User: The target is a bacterial HypC/HybG/HupF family hydrogenase formation chaperone.

Target sequence: MCLAIPGKVLETHLDHEMRMAKVEFGGIIKRICLEYVPEAKIGDYVLVHVGFALAIVDEEEAKRIYEMLESMGGLEELNDPPESERPPTQTLWRRVEPSEAVSLP

Starting nanobody, numbered sequentially: QVQLVESGGGLVQPGGSLRLSCAASGFTFSKSIMNWYRQVPGQGLEWVTSIYPKGFIQYADSVKGRFTVSRDNPKSTVSLQMNSLKPEDTGVYYCMAIDLSGRVGFHWGQGTQVTVSS

The predicted pose of the binder on its target:
């Protein structure tokens, strides 16, 4: 929840003048505001933070962000147990297994 | 080179106040989401607050009503005003930027210690 996680746009629509999307994160669908990325369309990957899409990313970038979140322990909040008080870049690499928060089969 | 430098930490009594500052350089601050995280002793990293380029703000429930985040785009700084501090707020506070100006980047500062104790 706390870090930005990539997801795939399944559909878009206007709701009371706001661009909204249904975005899929590893089989879970959430309703996301697209106001910050008005050009997002079905099939795009968007980086989502606390209910808002922040940027459109391609598949390569989505994968890169996933690896970065993994290395910082950013995936803990999805499924992993809480861990440690270390600076993010060094320690988190050793303790976090990736989850499927950002990919769709 | 990207830098985020936190300052303003220290020792404060319960009920007291502190103002943290984070000076940013080496990336497009005005297009970045700025965040505060904290490392509480014996617990993992905890998200505290986010402030968006357009000024949208989100707070963790544990700090809502007590903490206020602000940003100054011309000075490339983000600040965290912490009021009504409690011992549970003790920890190392980190500034983090989600840089959206090109390929997405995550940038972290080195942290500043906040200790709330009598």

All structures and binding outcomes here are computed predictions, with nothing measured experimentally.

Rate the nanobody substitutions Pro53Tyr/Ile98Tyr/Phe106Thr as positive, negative, or null for affinity.

Reply: Negative, the predictions suggest. Originally, Pro53 grazes target Tyr36, Ile98 rests against target His49 and Leu54, and Phe106 meets target Ala4, Ile65 and Met68. The candidate has no reliable pose. Tyrosine may crowd position 98, or threonine may leave a hydrophobic patch uncovered.

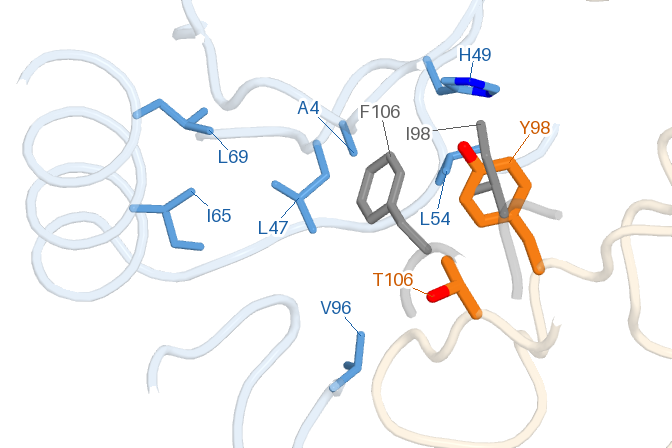
Ile98Tyr/Phe106Thr near target Ala4, His49, Leu54 and Ile65, with old side chains gray, new ones orange and target residues blue. Dashes in these pictures mark polar contacts in a single prediction; the text follows the consensus of the predictions, so the two can differ.

User: Does Tyr52Ala improve binding, or is it a liability?

Reply: Neither; it's predicted to be about neutral. Tyr52 lies against target Leu54, whereas alanine only brushes target Trp93. The nanobody shifts, and its Phe56 leaves target Phe52 while its Ile57 and Trp108 reach target Val96 and Leu3, perhaps compensating. The starting design remains the baseline.

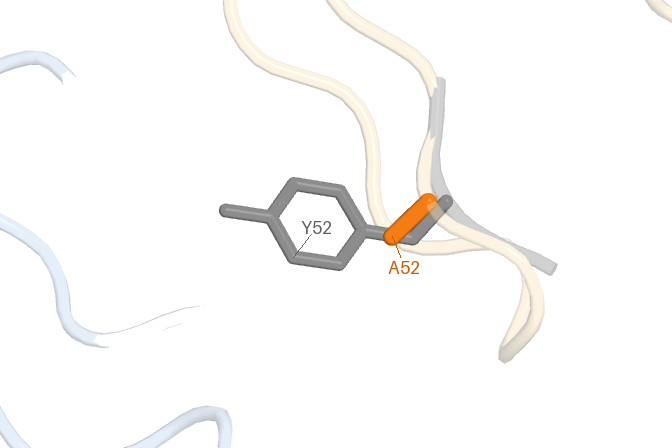
Tyr52Ala, with the old binder laid onto the new pose.

User: Does Tyr52Phe/Phe56Gly/Val104Ile do anything to binding at all?

Reply: Yes, it strengthens predicted binding and becomes the baseline. Without its hydroxyl, the binder's ring at 52 extends from target Leu54 to Tyr36, Val50 and Phe52, a largely nonpolar patch. Gly56 gives up contact with target Phe52, possibly making room, and the shifted pose loses binder Gln58's hydrogen bond to the target Val50 backbone. Like valine, Ile104 touches target Leu47 and Ile65 and makes backbone hydrogen bonds to Glu61 and Arg64. No single substitution can take the credit.

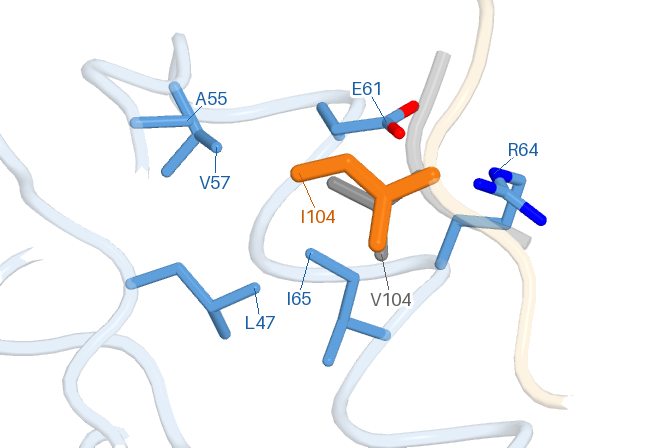
Val104Ile among target Leu47, Glu61, Arg64 and Ile65.

User: Is Phe52Leu/Arg103Gly/Ile104Val positive, negative, or null?

Reply: Strongly negative in the predictions, with no trustworthy pose. Leucine replaces the binder's broad ring at 52, and glycine removes Arg103's salt bridge to target Glu61, possibly loosening CDR3 too. Valine already worked at 104 in the starting design, so the other substitutions seem likelier causes.

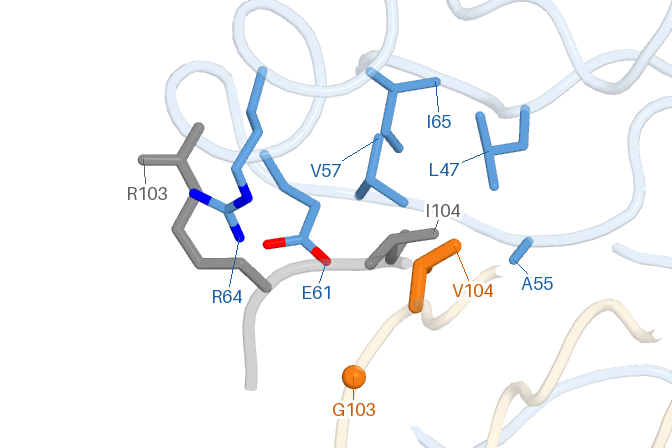
Arg103Gly/Ile104Val near target Leu47, Glu61, Arg64 and Ile65.

User: Is Leu100Ala/Ile104Asn/Phe106Ile an improvement or a liability?

Reply: It's a major predicted liability. In the baseline, Leu100 touches target Leu54, Ile104 touches target Leu47 and Ile65, and Phe106 spans target Ala4, Ile65, Met68, Leu69 and Met72. Smaller or more polar side chains probably cover these greasy surfaces poorly, though no dependable complex emerges to show it.

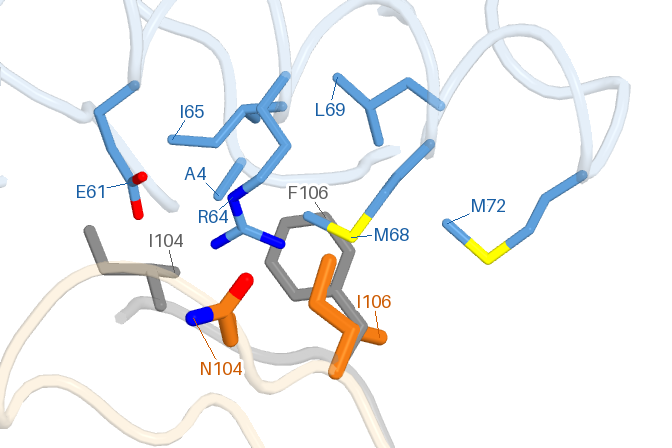
Ile104Asn/Phe106Ile laid onto the baseline pose, near target Ala4, Ile65, Met68 and Leu69.

User: Does Phe52Tyr/Ile104Arg/Phe106Glu affect binding at all?

Reply: Yes, it's expected to weaken it greatly, and the placement becomes uncertain. Tyr52 restores a starting residue, while Arg104 and Glu106 put charges where hydrocarbon met the target helix around Ile65. Shedding water from those charges would probably be costly.

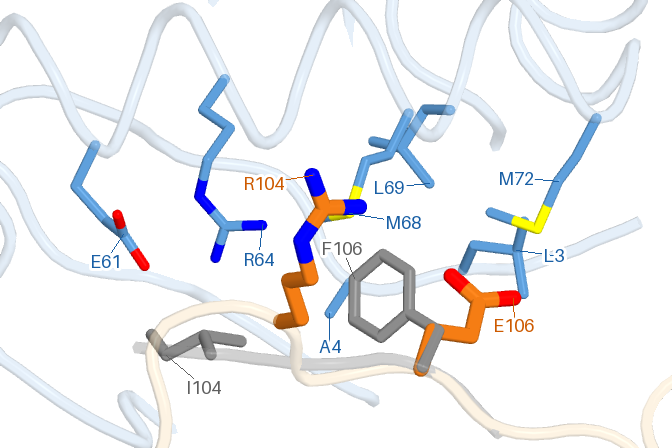
Ile104Arg/Phe106Glu laid onto the baseline pose, near target Glu61, Arg64, Met68 and Leu69.

User: How would you rate Phe52Trp/Gly56Ser/Leu100Phe?

Reply: Very negative, by prediction. Every side chain grows: binder Phe52 already meets target Tyr36, Val50, Phe52 and Leu54, binder Gly56 skims target Tyr36, and binder Leu100 adjoins target Leu54. Crowding is plausible, but without a credible pose its location is unclear.

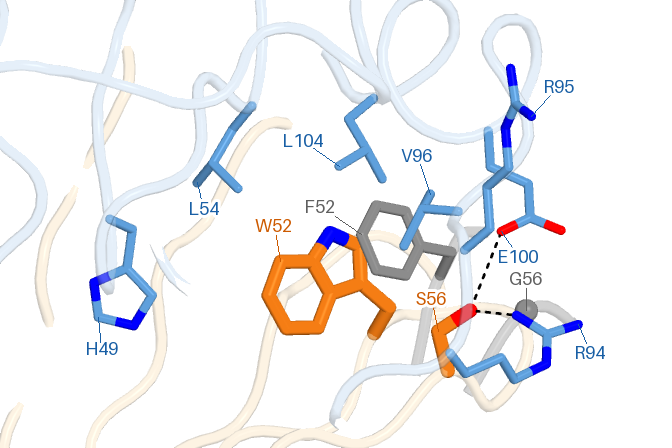
Phe52Trp/Gly56Ser with target His49, Leu54, Arg94 and Val96.

User: Does Pro53Ile/Ile57Thr/Gly105Leu help or hurt?

Reply: It improves modelled binding, and all three substitutions enter the baseline. Positions 53 and 57 have no lasting target contact before or after, and Leu105 merely brushes target Arg64, where glycine made no steady contact. The pose shifts, loosening binder Leu100 from target Leu54. These contacts don't explain the gain; altered loop shape might.

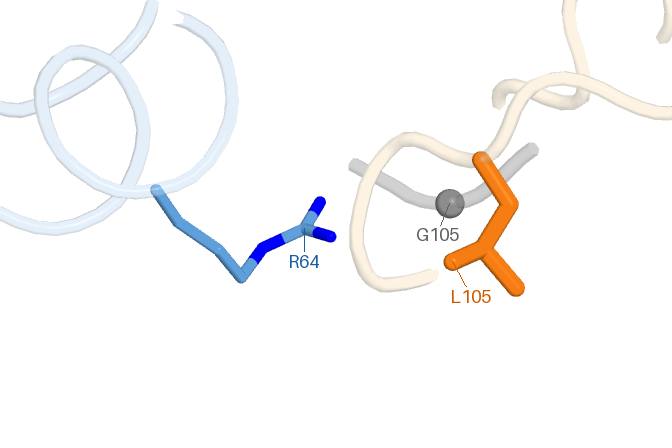
Gly105Leu beside target Arg64.

User: Does Ile98Asn do anything to binding?

Reply: Yes, it sharply weakens predicted binding, leaving no convincing pose. Ile98 sits against target His49 and Leu54. Asparagine is similar in size but polar, so this single substitution suggests the site needs nonpolar packing.

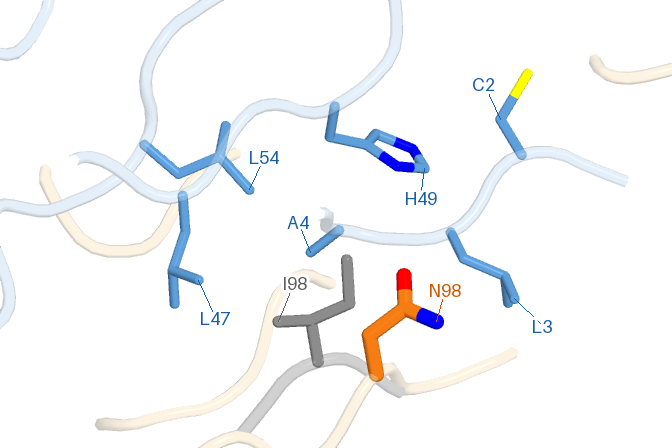
Ile98Asn near target Leu47, His49 and Leu54.

User: Rate Arg103Asp for affinity.

Reply: Strongly negative, according to the predictions. In this baseline, Arg103 leans on target Arg64 despite their like charges, so an acid might seem attractive. Yet the candidate finds no reliable placement. Aspartate loses the long packing surface and may be repelled by target Glu61, arginine's earlier salt bridge partner.

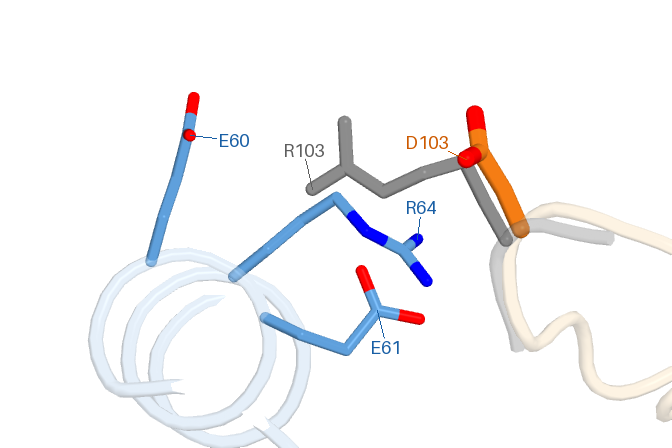
Arg103Asp laid onto the baseline pose, near target Glu60, Glu61 and Arg64.

User: Does Leu100Phe improve binding, or is it a liability?

Reply: It's a severe liability in the modelling, with no settled pose. Leu100 now only grazes target Leu47 and Leu54, but light contact needn't mean spare room. A rigid ring may fit poorly or distort CDR3, which could also account for the earlier result with Phe100.

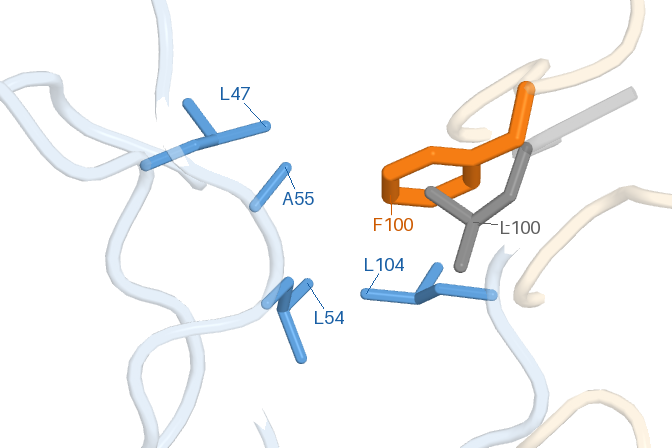
Leu100Phe near target Leu47, Leu54 and Ala55.

User: Does Ile33Leu/Ile98Val/Phe106Leu make any difference?

Reply: Yes, predicted binding falls steeply and the pose becomes doubtful. Ile33 contacts target Leu54, Ile98 contacts target His49 and Leu54, and Phe106 covers target Ala4, Met68 and Leu69. All the replacements are hydrophobic, so shape and volume apparently matter too.

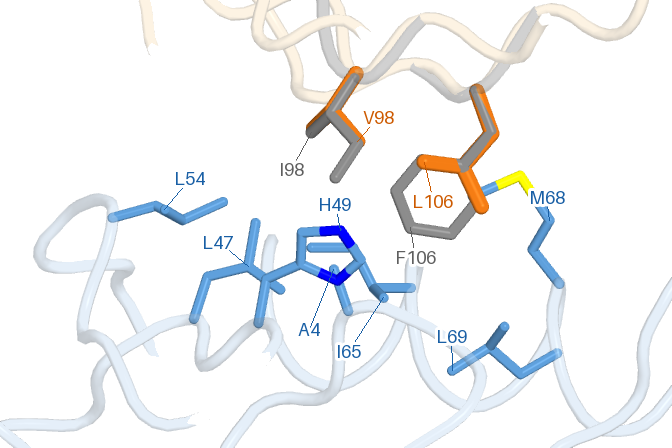
Ile98Val/Phe106Leu laid onto the baseline pose, near target Ala4, His49, Leu54 and Met68.

User: Positive, negative, or null for Ser50Gly/Phe52Leu/Ile104Arg?

Reply: Most likely very negative, as no dependable complex is predicted. Glycine removes Ser50's hydrogen bond to target His49, leucine shrinks the binder's cover over target Tyr36 and Val50, and arginine brings charge toward target Leu47 and Ile65. Any of these could contribute.

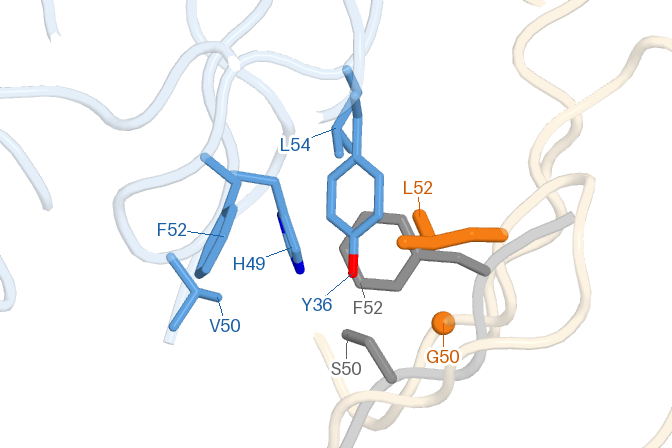
Ser50Gly/Phe52Leu near target Tyr36, His49, Val50 and Phe52.

User: Is Ile33Leu/Phe52Tyr/Leu100Phe a gain or a liability?

Reply: A large predicted liability, again without a clear pose. All three binder positions border target Leu54 in the baseline. Leu100Phe is damaging alone, so this says little about the altered branching at 33 or the hydroxyl at 52.

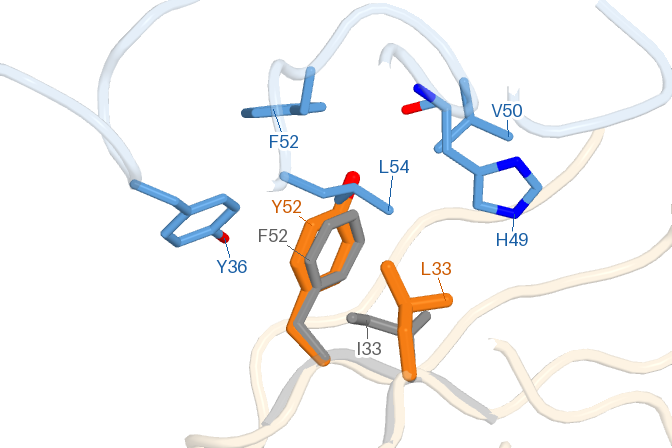
Ile33Leu/Phe52Tyr laid onto the baseline pose, near target Tyr36, Phe52 and Leu54.

User: Does Asn35Gln/Phe52Asn/Leu105Asp change binding at all?

Reply: Yes, it's computed to weaken it greatly. Asn35 hydrogen-bonds to target His49, and the longer glutamine may overshoot. Asn52 puts an amide where a ring covered nonpolar surface, while Asp105 replaces a faint contact with target Arg64. With the placement unresolved, their effects can't be separated.

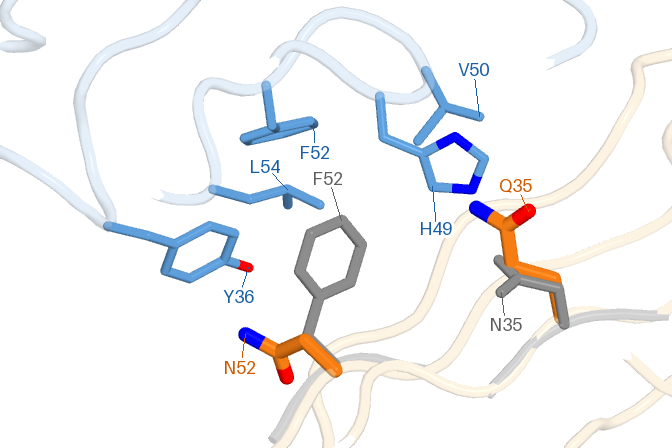
Asn35Gln/Phe52Asn laid onto the baseline pose, near target Tyr36, His49, Val50 and Leu54.

User: Rate Phe52Tyr/Ser101Asp/Ile104Val for affinity.

Reply: Heavily negative in the predictions, with no trustworthy pose. Tyr52 and Val104 undo earlier substitutions, adding a hydroxyl near target Tyr36 and trimming the side chain beside target Leu47 and Ile65. Ser101 has no steady target contact, so any harm from aspartate isn't evident from the contacts.

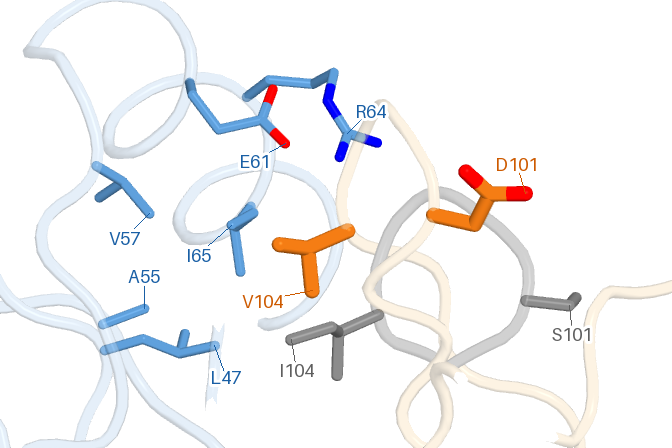
Ser101Asp/Ile104Val near target Leu47, Glu61, Arg64 and Ile65.

User: Does Ile33Val improve binding, or is it a liability?

Reply: It improves predicted binding and joins the baseline. Both side chains touch target Leu54, so no new partner explains the gain. The pose shifts, suggesting that a shorter side chain with the same beta branching lets the nanobody settle more comfortably.

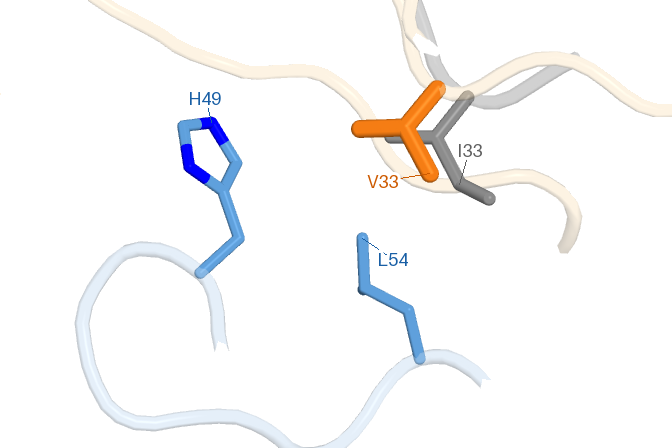
Ile33Val beside target His49 and Leu54.

User: Does Phe52Tyr/Gly56Phe/Leu105Gly do anything to binding?

Reply: Yes, it weakens modelled binding substantially, and the baseline stands. Binder Tyr52 loses target Val50 but hydrogen-bonds to the target His49 backbone, binder Phe56 meets target Tyr36 and Phe52, and Gly105 loses the light touch on target Arg64. In the shifted pose, binder Gln58 regains its bond to the target Val50 backbone, while binder Asn35 stops packing against target His49 and binder Phe106 trades target Met72 for Ile65. The added contacts don't explain the decline, but they show that extra hydrogen bonds need not mean a better design.

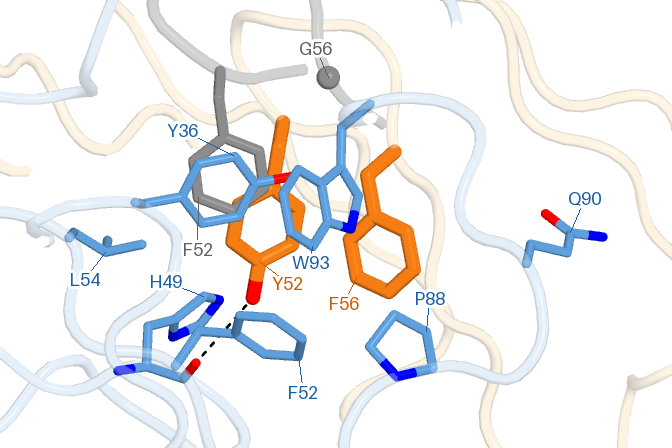
Phe52Tyr/Gly56Phe near target Tyr36, His49, Phe52 and Leu54.

User: Which design is best overall, and what does this target want?

Reply: The best carries Ile33Val/Tyr52Phe/Pro53Ile/Phe56Gly/Ile57Thr/Val104Ile/Gly105Leu. It is predicted to bind far better than the starting design, with a confidently modelled interface.

Final sequence: QVQLVESGGGLVQPGGSLRLSCAASGFTFSKSVMNWYRQVPGQGLEWVTSIFIKGGTQYADSVKGRFTVSRDNPKSTVSLQMNSLKPEDTGVYYCMAIDLSGRILFHWGQGTQVTVSS

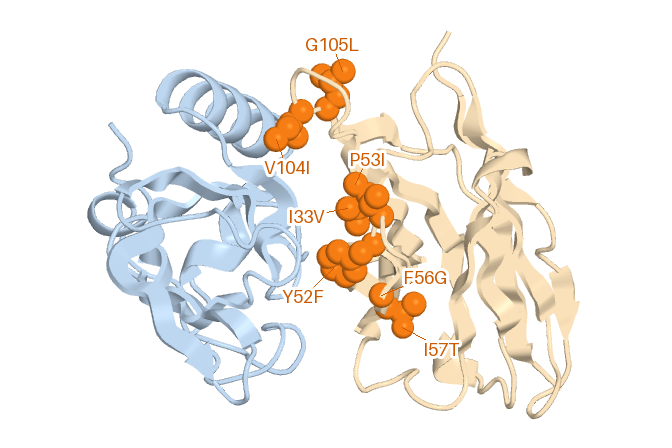
The final complex, with the target pale blue, the binder pale orange and side chains that differ from the start as orange spheres.

The predictions favor closely fitted hydrophobic side chains. Around target Leu54, that means the binder's Val33, Ile98 and Leu100. Binder Phe52, alongside a small Gly56, covers target Tyr36, Val50, Phe52 and Leu54, although that pairing is never isolated and alanine at 52 is tolerated in the starting design. Along the target helix, binder Ile104 supplies aliphatic packing and backbone hydrogen bonds, and binder Phe106 lays a ring against Met68, Leu69 and Met72.

Polar groups are favored where they have partners: binder Asn35 and Ser50 with target His49, and binder Arg103 with target Glu61. The framework contributes too, with binder Tyr37, Leu45, Trp47 and Trp108 holding the target's N-terminus.

The clearest things to avoid in the binder are asparagine at 98, phenylalanine at 100 and aspartate at 103, each predicted to be very harmful alone. Combinations that put polar or charged residues at 104, or replace Phe106, also fare poorly, though the individual causes are less certain.